Client: Which surface of the target does this antibody Fv cover? The target is an ABM domain-containing protein.

Target sequence: MILIVVKFPIKPEYADEWPELSREFTEATRAEPGNKWFDWSRSIEDPNTYVLVEAFDDDAAEAHVTAPHFKQAQQELPKYLQRTPDVINTTVDGDSWSELGEFRVD

Starting binder: VH: EVQLQQSGPELVKPGASVKISCKASGYDDTFYVMHWVKQSHGKSLEWVGYTLSIGGLTGYNQKFKSKATLTLDNSSRTAYMELRSLTSEDSAVYYCVRQSLRAELLGLFYWGQGTTLTVSS VL: DIKMTQSPSSMYASLGERVTITCKASQGDPELSSWFQQKPGKSPKTLIYRLSTLEDGVPSRFSGSGSGQDYSLTISSLEYEDMGIYYCLQLSGLRATFGAGTKLELK

Here is the predicted structure of the unmutated complex.
């Protein structure tokens, strides 16, 4: 699977609104057949930063980067950002989360 | 602005393989498409295929699917096209062509200088 | 597969003439169409992308227009430096299809 992690530095005046501002992009991406997950988390260390964890099937990247909602997000979302987001991406063997057995909960 | 530098001209015998490189310089987006294009002498441009910078996904023109292997090394910003089982019909100029995934720049292509391949016995 | 019909295949025109080159794509979004110029011995150069957007440094005598799958490149007043071969392109997803080219020569 393709794994992508993005740090979104949001302008302080929009940081609390970011879940709503990104909702259309989020919902449309989750509706893609090849999207495995698209998960937002707010950073504890910097509450103006949201971290996005995305995963796609190996053959699904073309559909994602050519989607109308991807184009729309590029046009609409940058005005809420302090700076260009940071990104790391990789291909990972497998297609699901594994359990962290050292922290097993009964 | 991105600049593309291709490897030099190749003169090879029928049945051999060749690997053409295309190195990008300048600041570049993390997400982009590298295309390869064949131009036969006096003929129109033929799209060979692409490599997408995300996940290394490749797509091929069916005509070239058994002829070409496309790869991308993100760490060195270098794309490669390997052509195998060469015949005289493979003699052409080959271009690497970079496409941005930015919505405002869709369809804006940056072209390499071309690599001339001559296949002769 | 997209089928591209570019016309004419070649033409002669005089300096100062208005020149129009056309392309028809079998399918695709017109906003994903482009025009390229290739001078002898050189790589192709983008003139127009996104149907009608002029690339930086391209003279204003060049324009692109279109409706549906029919689009055209117009040179309002031909200059000596405009000699060369012109190609259209249509993207469909990440797949590219080029027109056959139009060789433009001065009378």
């Amino acid at each position: 699977m393709i794994l992508i992690v993005v740090k979104f530095p949001i302008k302080p005046e929009y940081a609390d609104e970011w879940p709503e501002l990104s909702r259309e992009f989020t919902e449309a991406t989750r509706a893609e057949p090849g999207n495995k997950w698209f998960d937002w988390s707010r950073s504890i260390e910097d509450p103006n930063t949201y971290v996005l964890v995305e995963a796609f099937d190996d053959d699904a990247a073309e559909a994602h980067v050519t989607a109308p909602h991807f184009k729309q997000a590029q046009q609409e979302l940058p005005k809420y950002l302090q700076r260009t987001p940071d990104v790391i991406n990789t291909t990972v063997d497998g297609d699901s989360w594994s359990e962290l057995g050292e922290f097993r909960v009964d | 602005e991105v600049q593309l530098q291709q490897s030099g001209p190749e003169l090879v015998k029928p049945g051999a393989s060749v690997k053409i490189s295309c190195k990008a310089s300048g600041y570049d987006d993390t997400f982009y498409v590298m295309h390869w294009v064949k131009q036969s002498h006096g003929k129109s441009l033929e799209w060979v295929g692409y490599t997408l910078s995300i996940g290394g996904l490749t797509g091929y023109n069916q005509k070239f699917k058994s002829k070409a292997t496309l790869t991308l090394d993100n760490s060195s910003r270098t794309a490669y096209m390997e052509l195998r089982s060469l015949t005289s019909e493979d003699s052409a100029v080959y271009y690497c062509v970079r496409q941005s995934l930015r919505a405002e720049l869709l369809g804006l292509f940056y072209w390499g200088q071309g690599t001339t391949l001559t296949v002769s016995s | 597969d997209i089928k591209m019909t570019q016309s004419p295949s070649s033409m002669y025109a005089s300096l100062g003439e208005r020149v129009t080159i056309t392309c028809k794509a079998s399918q695709g979004d017109p906003e994903l169409s482009s025009w390229f110029q290739q001078k002898p011995g050189k790589s192709p150069k983008t003139l127009i992308y996104r149907l009608s957007t002029l690339e930086d440094g391209v003279p204003s005598r060049f324009s692109g227009s279109g409706s549906g799958q029919d689009y055209s490149l117009t040179i309002s007043s031909l200059e000596y430096e405009d000699m060369g071969i012109y190609y259209c392109l249509q993207l469909s997803g990440l797949r590219a299809t080029f027109g056959a080219g139009t060789k433009l020569e001065l009378k």

Consultant: It covers a helical surface formed by A61, E62, V65, T66, K71 and Q74, and reaches V87 on a strand. All structures and binding changes here are computed, not measured. Binder residues carry HC for heavy chain or LC for light chain, and target residues have no prefix. Numbering is sequential along each chain.

Client: Can you tell me whether HC F31L, in CDR-H1, improves affinity?

Consultant: No, predicted affinity is about steady. Phenylalanine only grazes V87 and N89, while leucine rests against V65 and F70. The new hydrophobic contacts bring no clear gain, so the starting binder remains the working design.

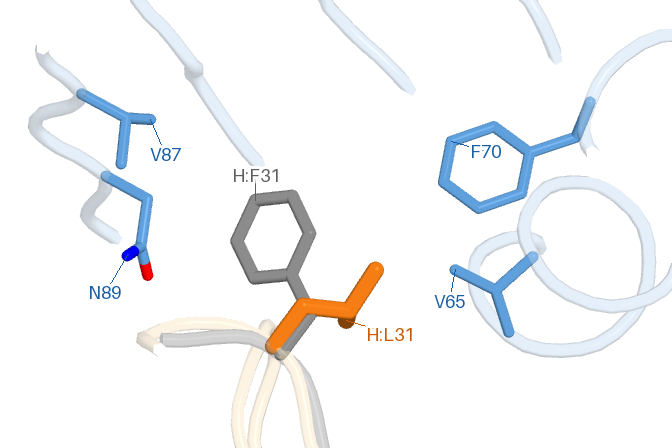
HC F31L is shown with V65, F70, V87 and N89, with the old side chain gray, the new one orange and target residues blue. These views use one predicted model apiece and draw its polar contacts as dashes; the discussion ignores those that don't recur across predictions.

Client: How does HC L106F, in CDR-H3, alter recognition of the target?

Consultant: Modelled recognition is essentially unchanged. Leucine just reaches K71, whereas the larger ring lies against T66 and K71, and HC F31 picks up V65. More contact need not mean a better candidate, and leucine stays.

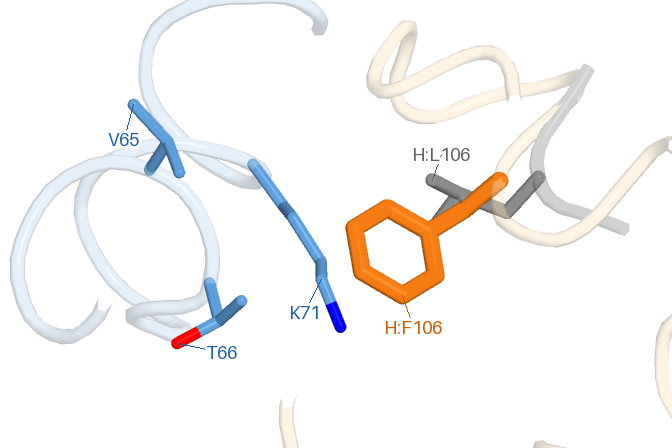
HC L106F is shown with V65, T66 and K71.

Client: Does HC R102H, in CDR-H3, reduce affinity?

Consultant: Yes, predicted affinity decreases. Arginine only brushes Q74, yet the histidine candidate cannot be placed reliably on the target. Arginine's length or charge may matter, but its contacts don't explain the loss. It stays.

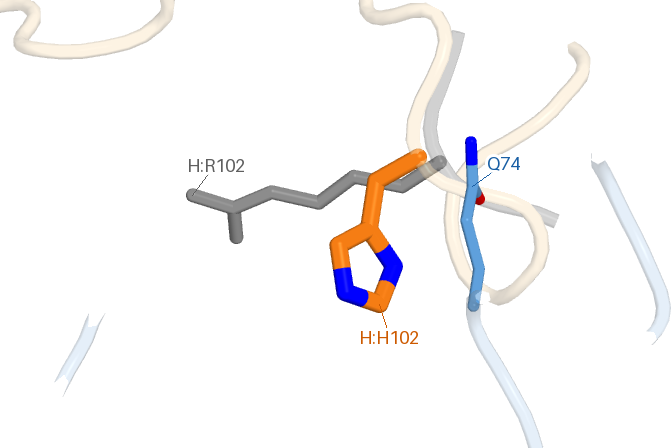
HC R102H is shown with Q74.

Client: Does LC G93K, in CDR-L3, improve affinity?

Consultant: Yes, predicted affinity improves. Glycine hardly meets E62 and T66, while lysine lies against both, and HC L57 gains contact with D59. The long side chain probably fills open space, and its positive charge may suit the acidic E62, although no salt bridge appears. LC K93 joins the working design.

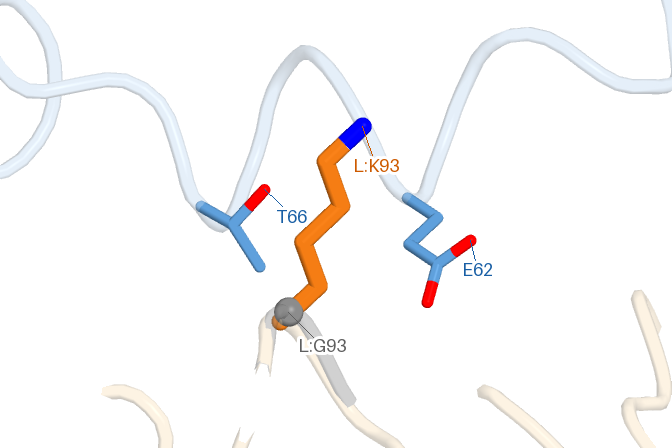
LC G93K is shown with E62 and T66.

Client: How does the neighbouring substitution LC L94S affect recognition?

Consultant: Predicted recognition worsens greatly. Leucine sits against E62 and T66, and its backbone hydrogen-bonds to E62. With serine, no dependable binding arrangement emerges. Leucine's nonpolar bulk may seat this loop on the helix, and it is retained.

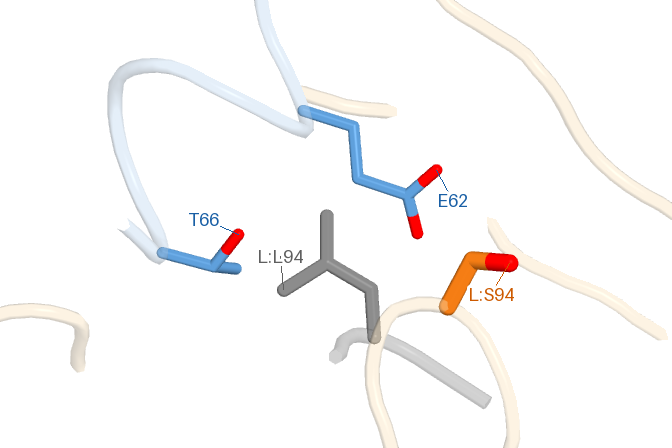
LC L94S is shown with E62 and T66, with the candidate overlaid on the earlier design's pose.

Client: Does HC F31Y weaken binding?

Consultant: Yes, computed binding weakens. In the working design phenylalanine contacts F70, and so does tyrosine, so the contacts leave the drop unexplained. The added hydroxyl may be poorly suited to these nonpolar surroundings. Phenylalanine stays.

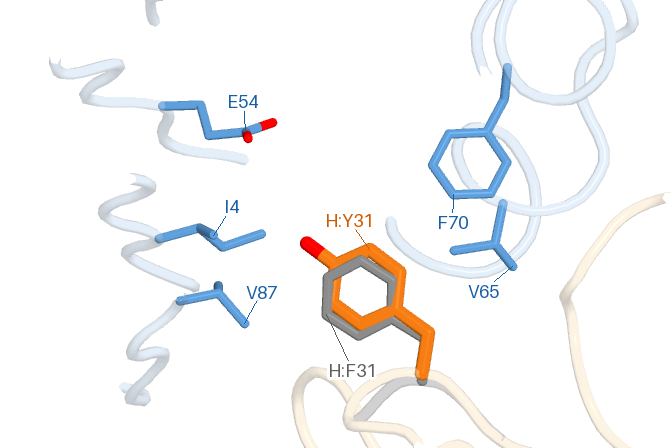
HC F31Y is shown with I4, E54, V65, F70 and V87.

Client: Can you tell me whether HC R102W improves affinity?

Consultant: No, predicted affinity drops sharply. As with histidine, the candidate has no trustworthy placement. Arginine's faint contact with Q74 offers little explanation, but neither ring can stand in for this flexible, charged side chain, so it is kept.

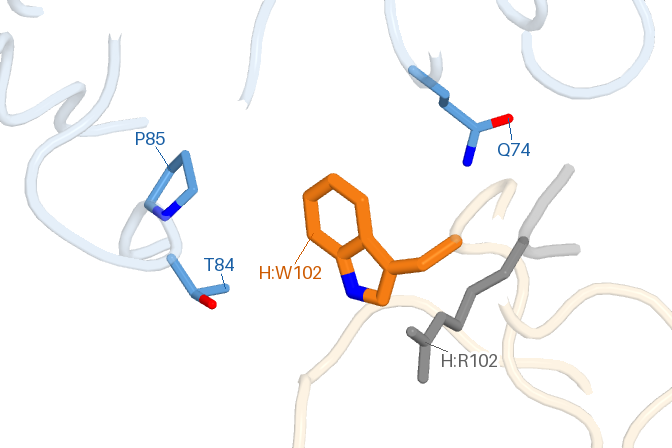
HC R102W is shown with Q74, T84 and P85.

Client: What does HC A103N, in CDR-H3, do to recognition?

Consultant: Modelled recognition worsens. Asparagine keeps alanine's contact with K71 and its backbone hydrogen bond to Q74, but no longer fits snugly against Q74. E62 also loses its contact with LC K93 and its hydrogen bond to LC L94. The larger side chain may disturb how the whole Fv sits, and alanine stays.

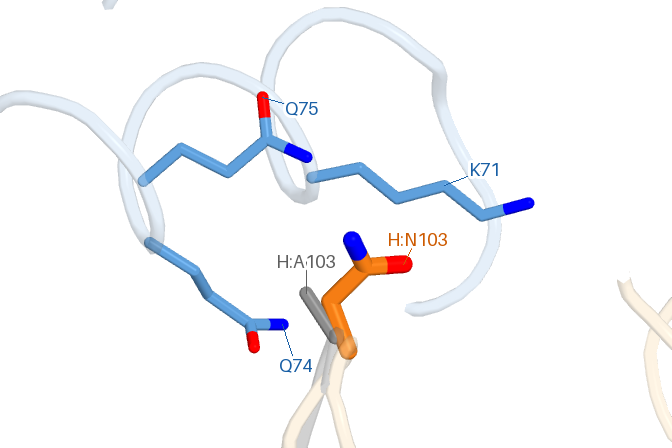
HC A103N is shown with K71, Q74 and Q75.

Client: Does HC L57S, in CDR-H2, reduce affinity?

Consultant: No, predicted affinity increases. Leucine lies against the acidic D59 and E62, whereas serine hydrogen-bonds to the backbone of D58. HC F31 also settles against V87, and HC Y50 against E62. A small polar residue plausibly suits this acidic patch better than a greasy one. HC S57 is carried forward.

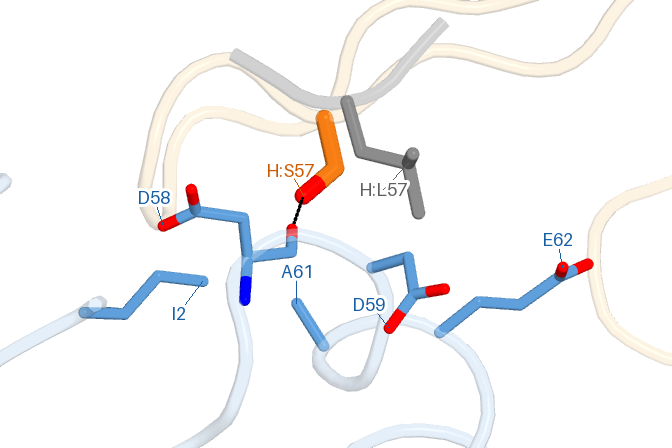
HC L57S is shown with I2, D58, D59, A61 and E62.

Client: Does LC L94I improve affinity?

Consultant: No, computed affinity drops. Isoleucine still meets E62 and T66, but the backbone hydrogen bond to E62 disappears, as do the HC F31 contact with V87 and the HC S57 bond to D58. Branching next to the backbone may misalign the loop, which suggests that hydrophobicity alone is insufficient. Leucine stays.

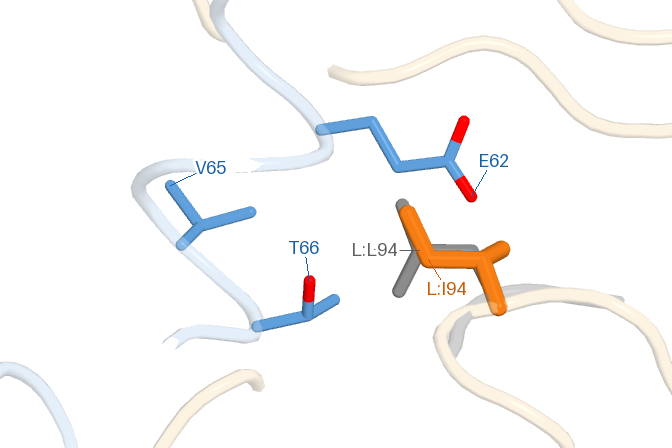
LC L94I is shown with E62, V65 and T66.

Client: How does HC T30A, in CDR-H1, alter recognition?

Consultant: Predicted recognition improves. Threonine rests on V87, alanine only skims it, and HC S57 loses its hydrogen bond to D58. These losses don't explain the gain, though a smaller residue might let the loop sit more comfortably by the strand. HC A30 enters the working design.

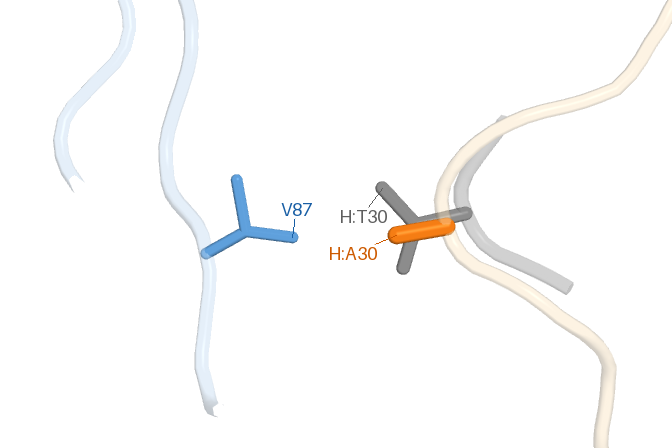
HC T30A is shown with V87.

Client: Does HC I54W, in CDR-H2, lower affinity?

Consultant: Yes, affinity is expected to fall. Isoleucine contacts A61, while tryptophan spreads across I2, I4, F56, A61, H64 and V65. That patch is mostly hydrophobic, but the bulky ring may crowd it. Isoleucine is kept.

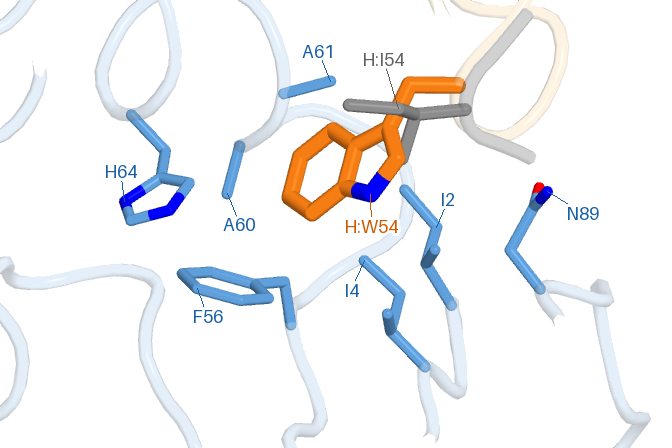
HC I54W is shown with I2, I4, F56, A60, A61, H64 and N89.

Client: Can you tell me whether HC F31V strengthens binding?

Consultant: No, predicted binding weakens. Phenylalanine now lies against V87 and N89, whereas valine only grazes V65, and HC I54 takes up contact with N89. Since leucine is tolerated in the starting binder, valine may simply lack the reach. Phenylalanine remains.

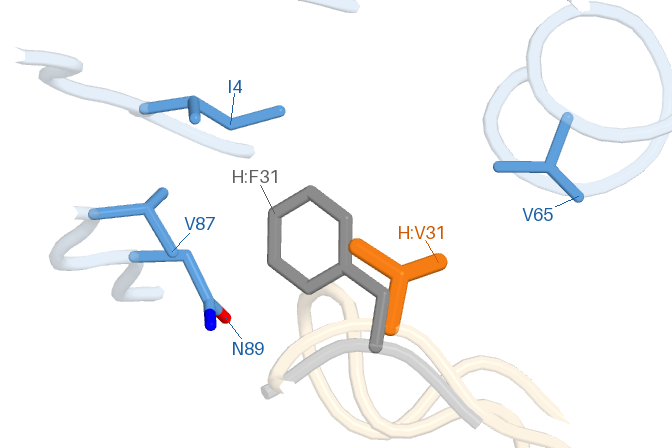
HC F31V is shown with I4, V65, V87 and N89.

Client: How does LC L94R change recognition?

Consultant: Modelled recognition becomes far worse. Arginine contacts E62 and forms a salt bridge with it, but gives up leucine's backbone hydrogen bond and its contact with T66. The binder moves on the target: HC Y50 loses its hydrogen bond and close contact with E62, and HC F31 slides from V87 to V65 and F70. The charge pair seems to come at the expense of the surrounding network, and leucine stays.

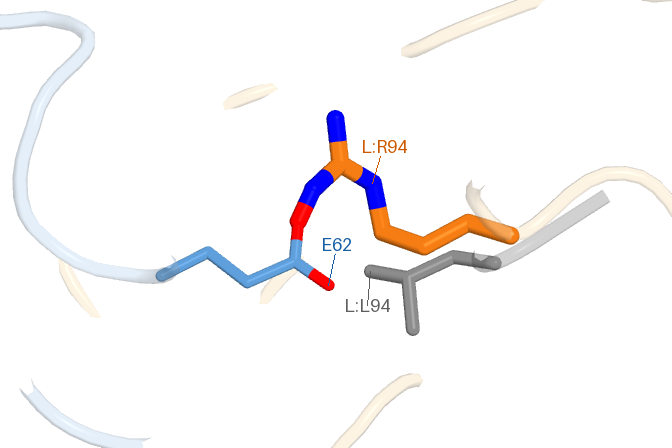
LC L94R is shown with E62, with the earlier binder overlaid on the candidate's pose.

Client: Does restoring leucine with HC S57L reduce affinity?

Consultant: Yes, predicted affinity decreases. Serine now only brushes I2, D58 and A61, and leucine returns to D59 and E62. Serine is preferred even without its hydrogen bond, so its advantage probably lies in keeping hydrophobic bulk away from those acids. It stays.

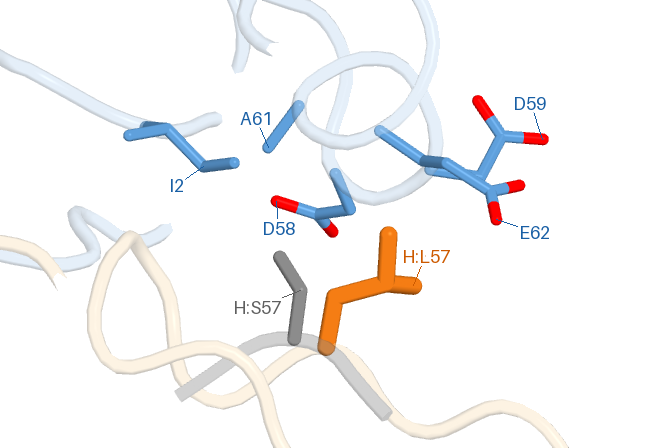
HC S57L is shown with I2, D58, D59, A61 and E62.

Client: Which design is best overall?

Consultant: The one combining LC G93K, HC L57S and HC T30A. It is predicted to bind far better than the starting binder, with moderate confidence in the modelled interface.

Its sequence is: VH: EVQLQQSGPELVKPGASVKISCKASGYDDAFYVMHWVKQSHGKSLEWVGYTLSIGGSTGYNQKFKSKATLTLDNSSRTAYMELRSLTSEDSAVYYCVRQSLRAELLGLFYWGQGTTLTVSS VL: DIKMTQSPSSMYASLGERVTITCKASQGDPELSSWFQQKPGKSPKTLIYRLSTLEDGVPSRFSGSGSGQDYSLTISSLEYEDMGIYYCLQLSKLRATFGAGTKLELK

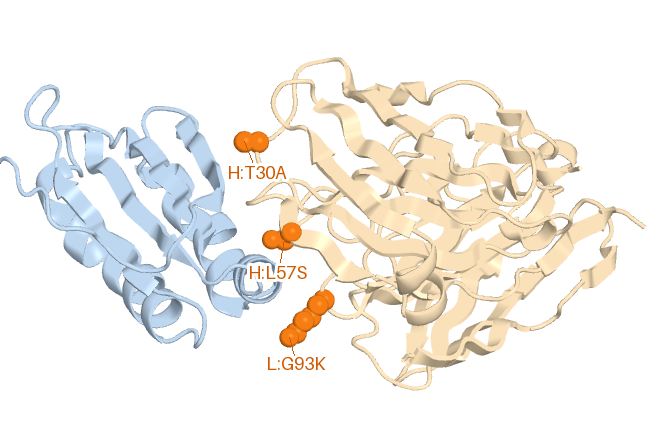
The whole final complex is shown with the target pale blue, the binder pale orange and the side chains that differ from the start as orange spheres.

Client: What does this target want from a binder?

Consultant: The predictions favor a network around E62 and T66. LC K93 and LC L94 lie against both, while HC Y50 and the LC L94 backbone hydrogen-bond to E62. HC L101 and HC A103 contact V65 and K71 respectively, and both bond to Q74 through their backbones. HC L52 and HC I54 cover A61. On the strand, HC F31 meets V87 and N89, and the HC G55 backbone bonds to N89.

The favored side chains are a long, positive lysine at LC 93, leucine at LC 94, a small polar residue at HC 57 and a compact alanine at HC 30 and HC 103. HC 31 seems to need a nonpolar residue with enough reach, and HC 102 does best with arginine despite its slight contact.

The predictions argue against serine, isoleucine or arginine at LC 94, rings at HC 102, tyrosine or valine at HC 31, added bulk at HC 54 or HC 103, and leucine at HC 57 beside the acidic patch. They favor preserving the fit around E62 over adding contacts for their own sake.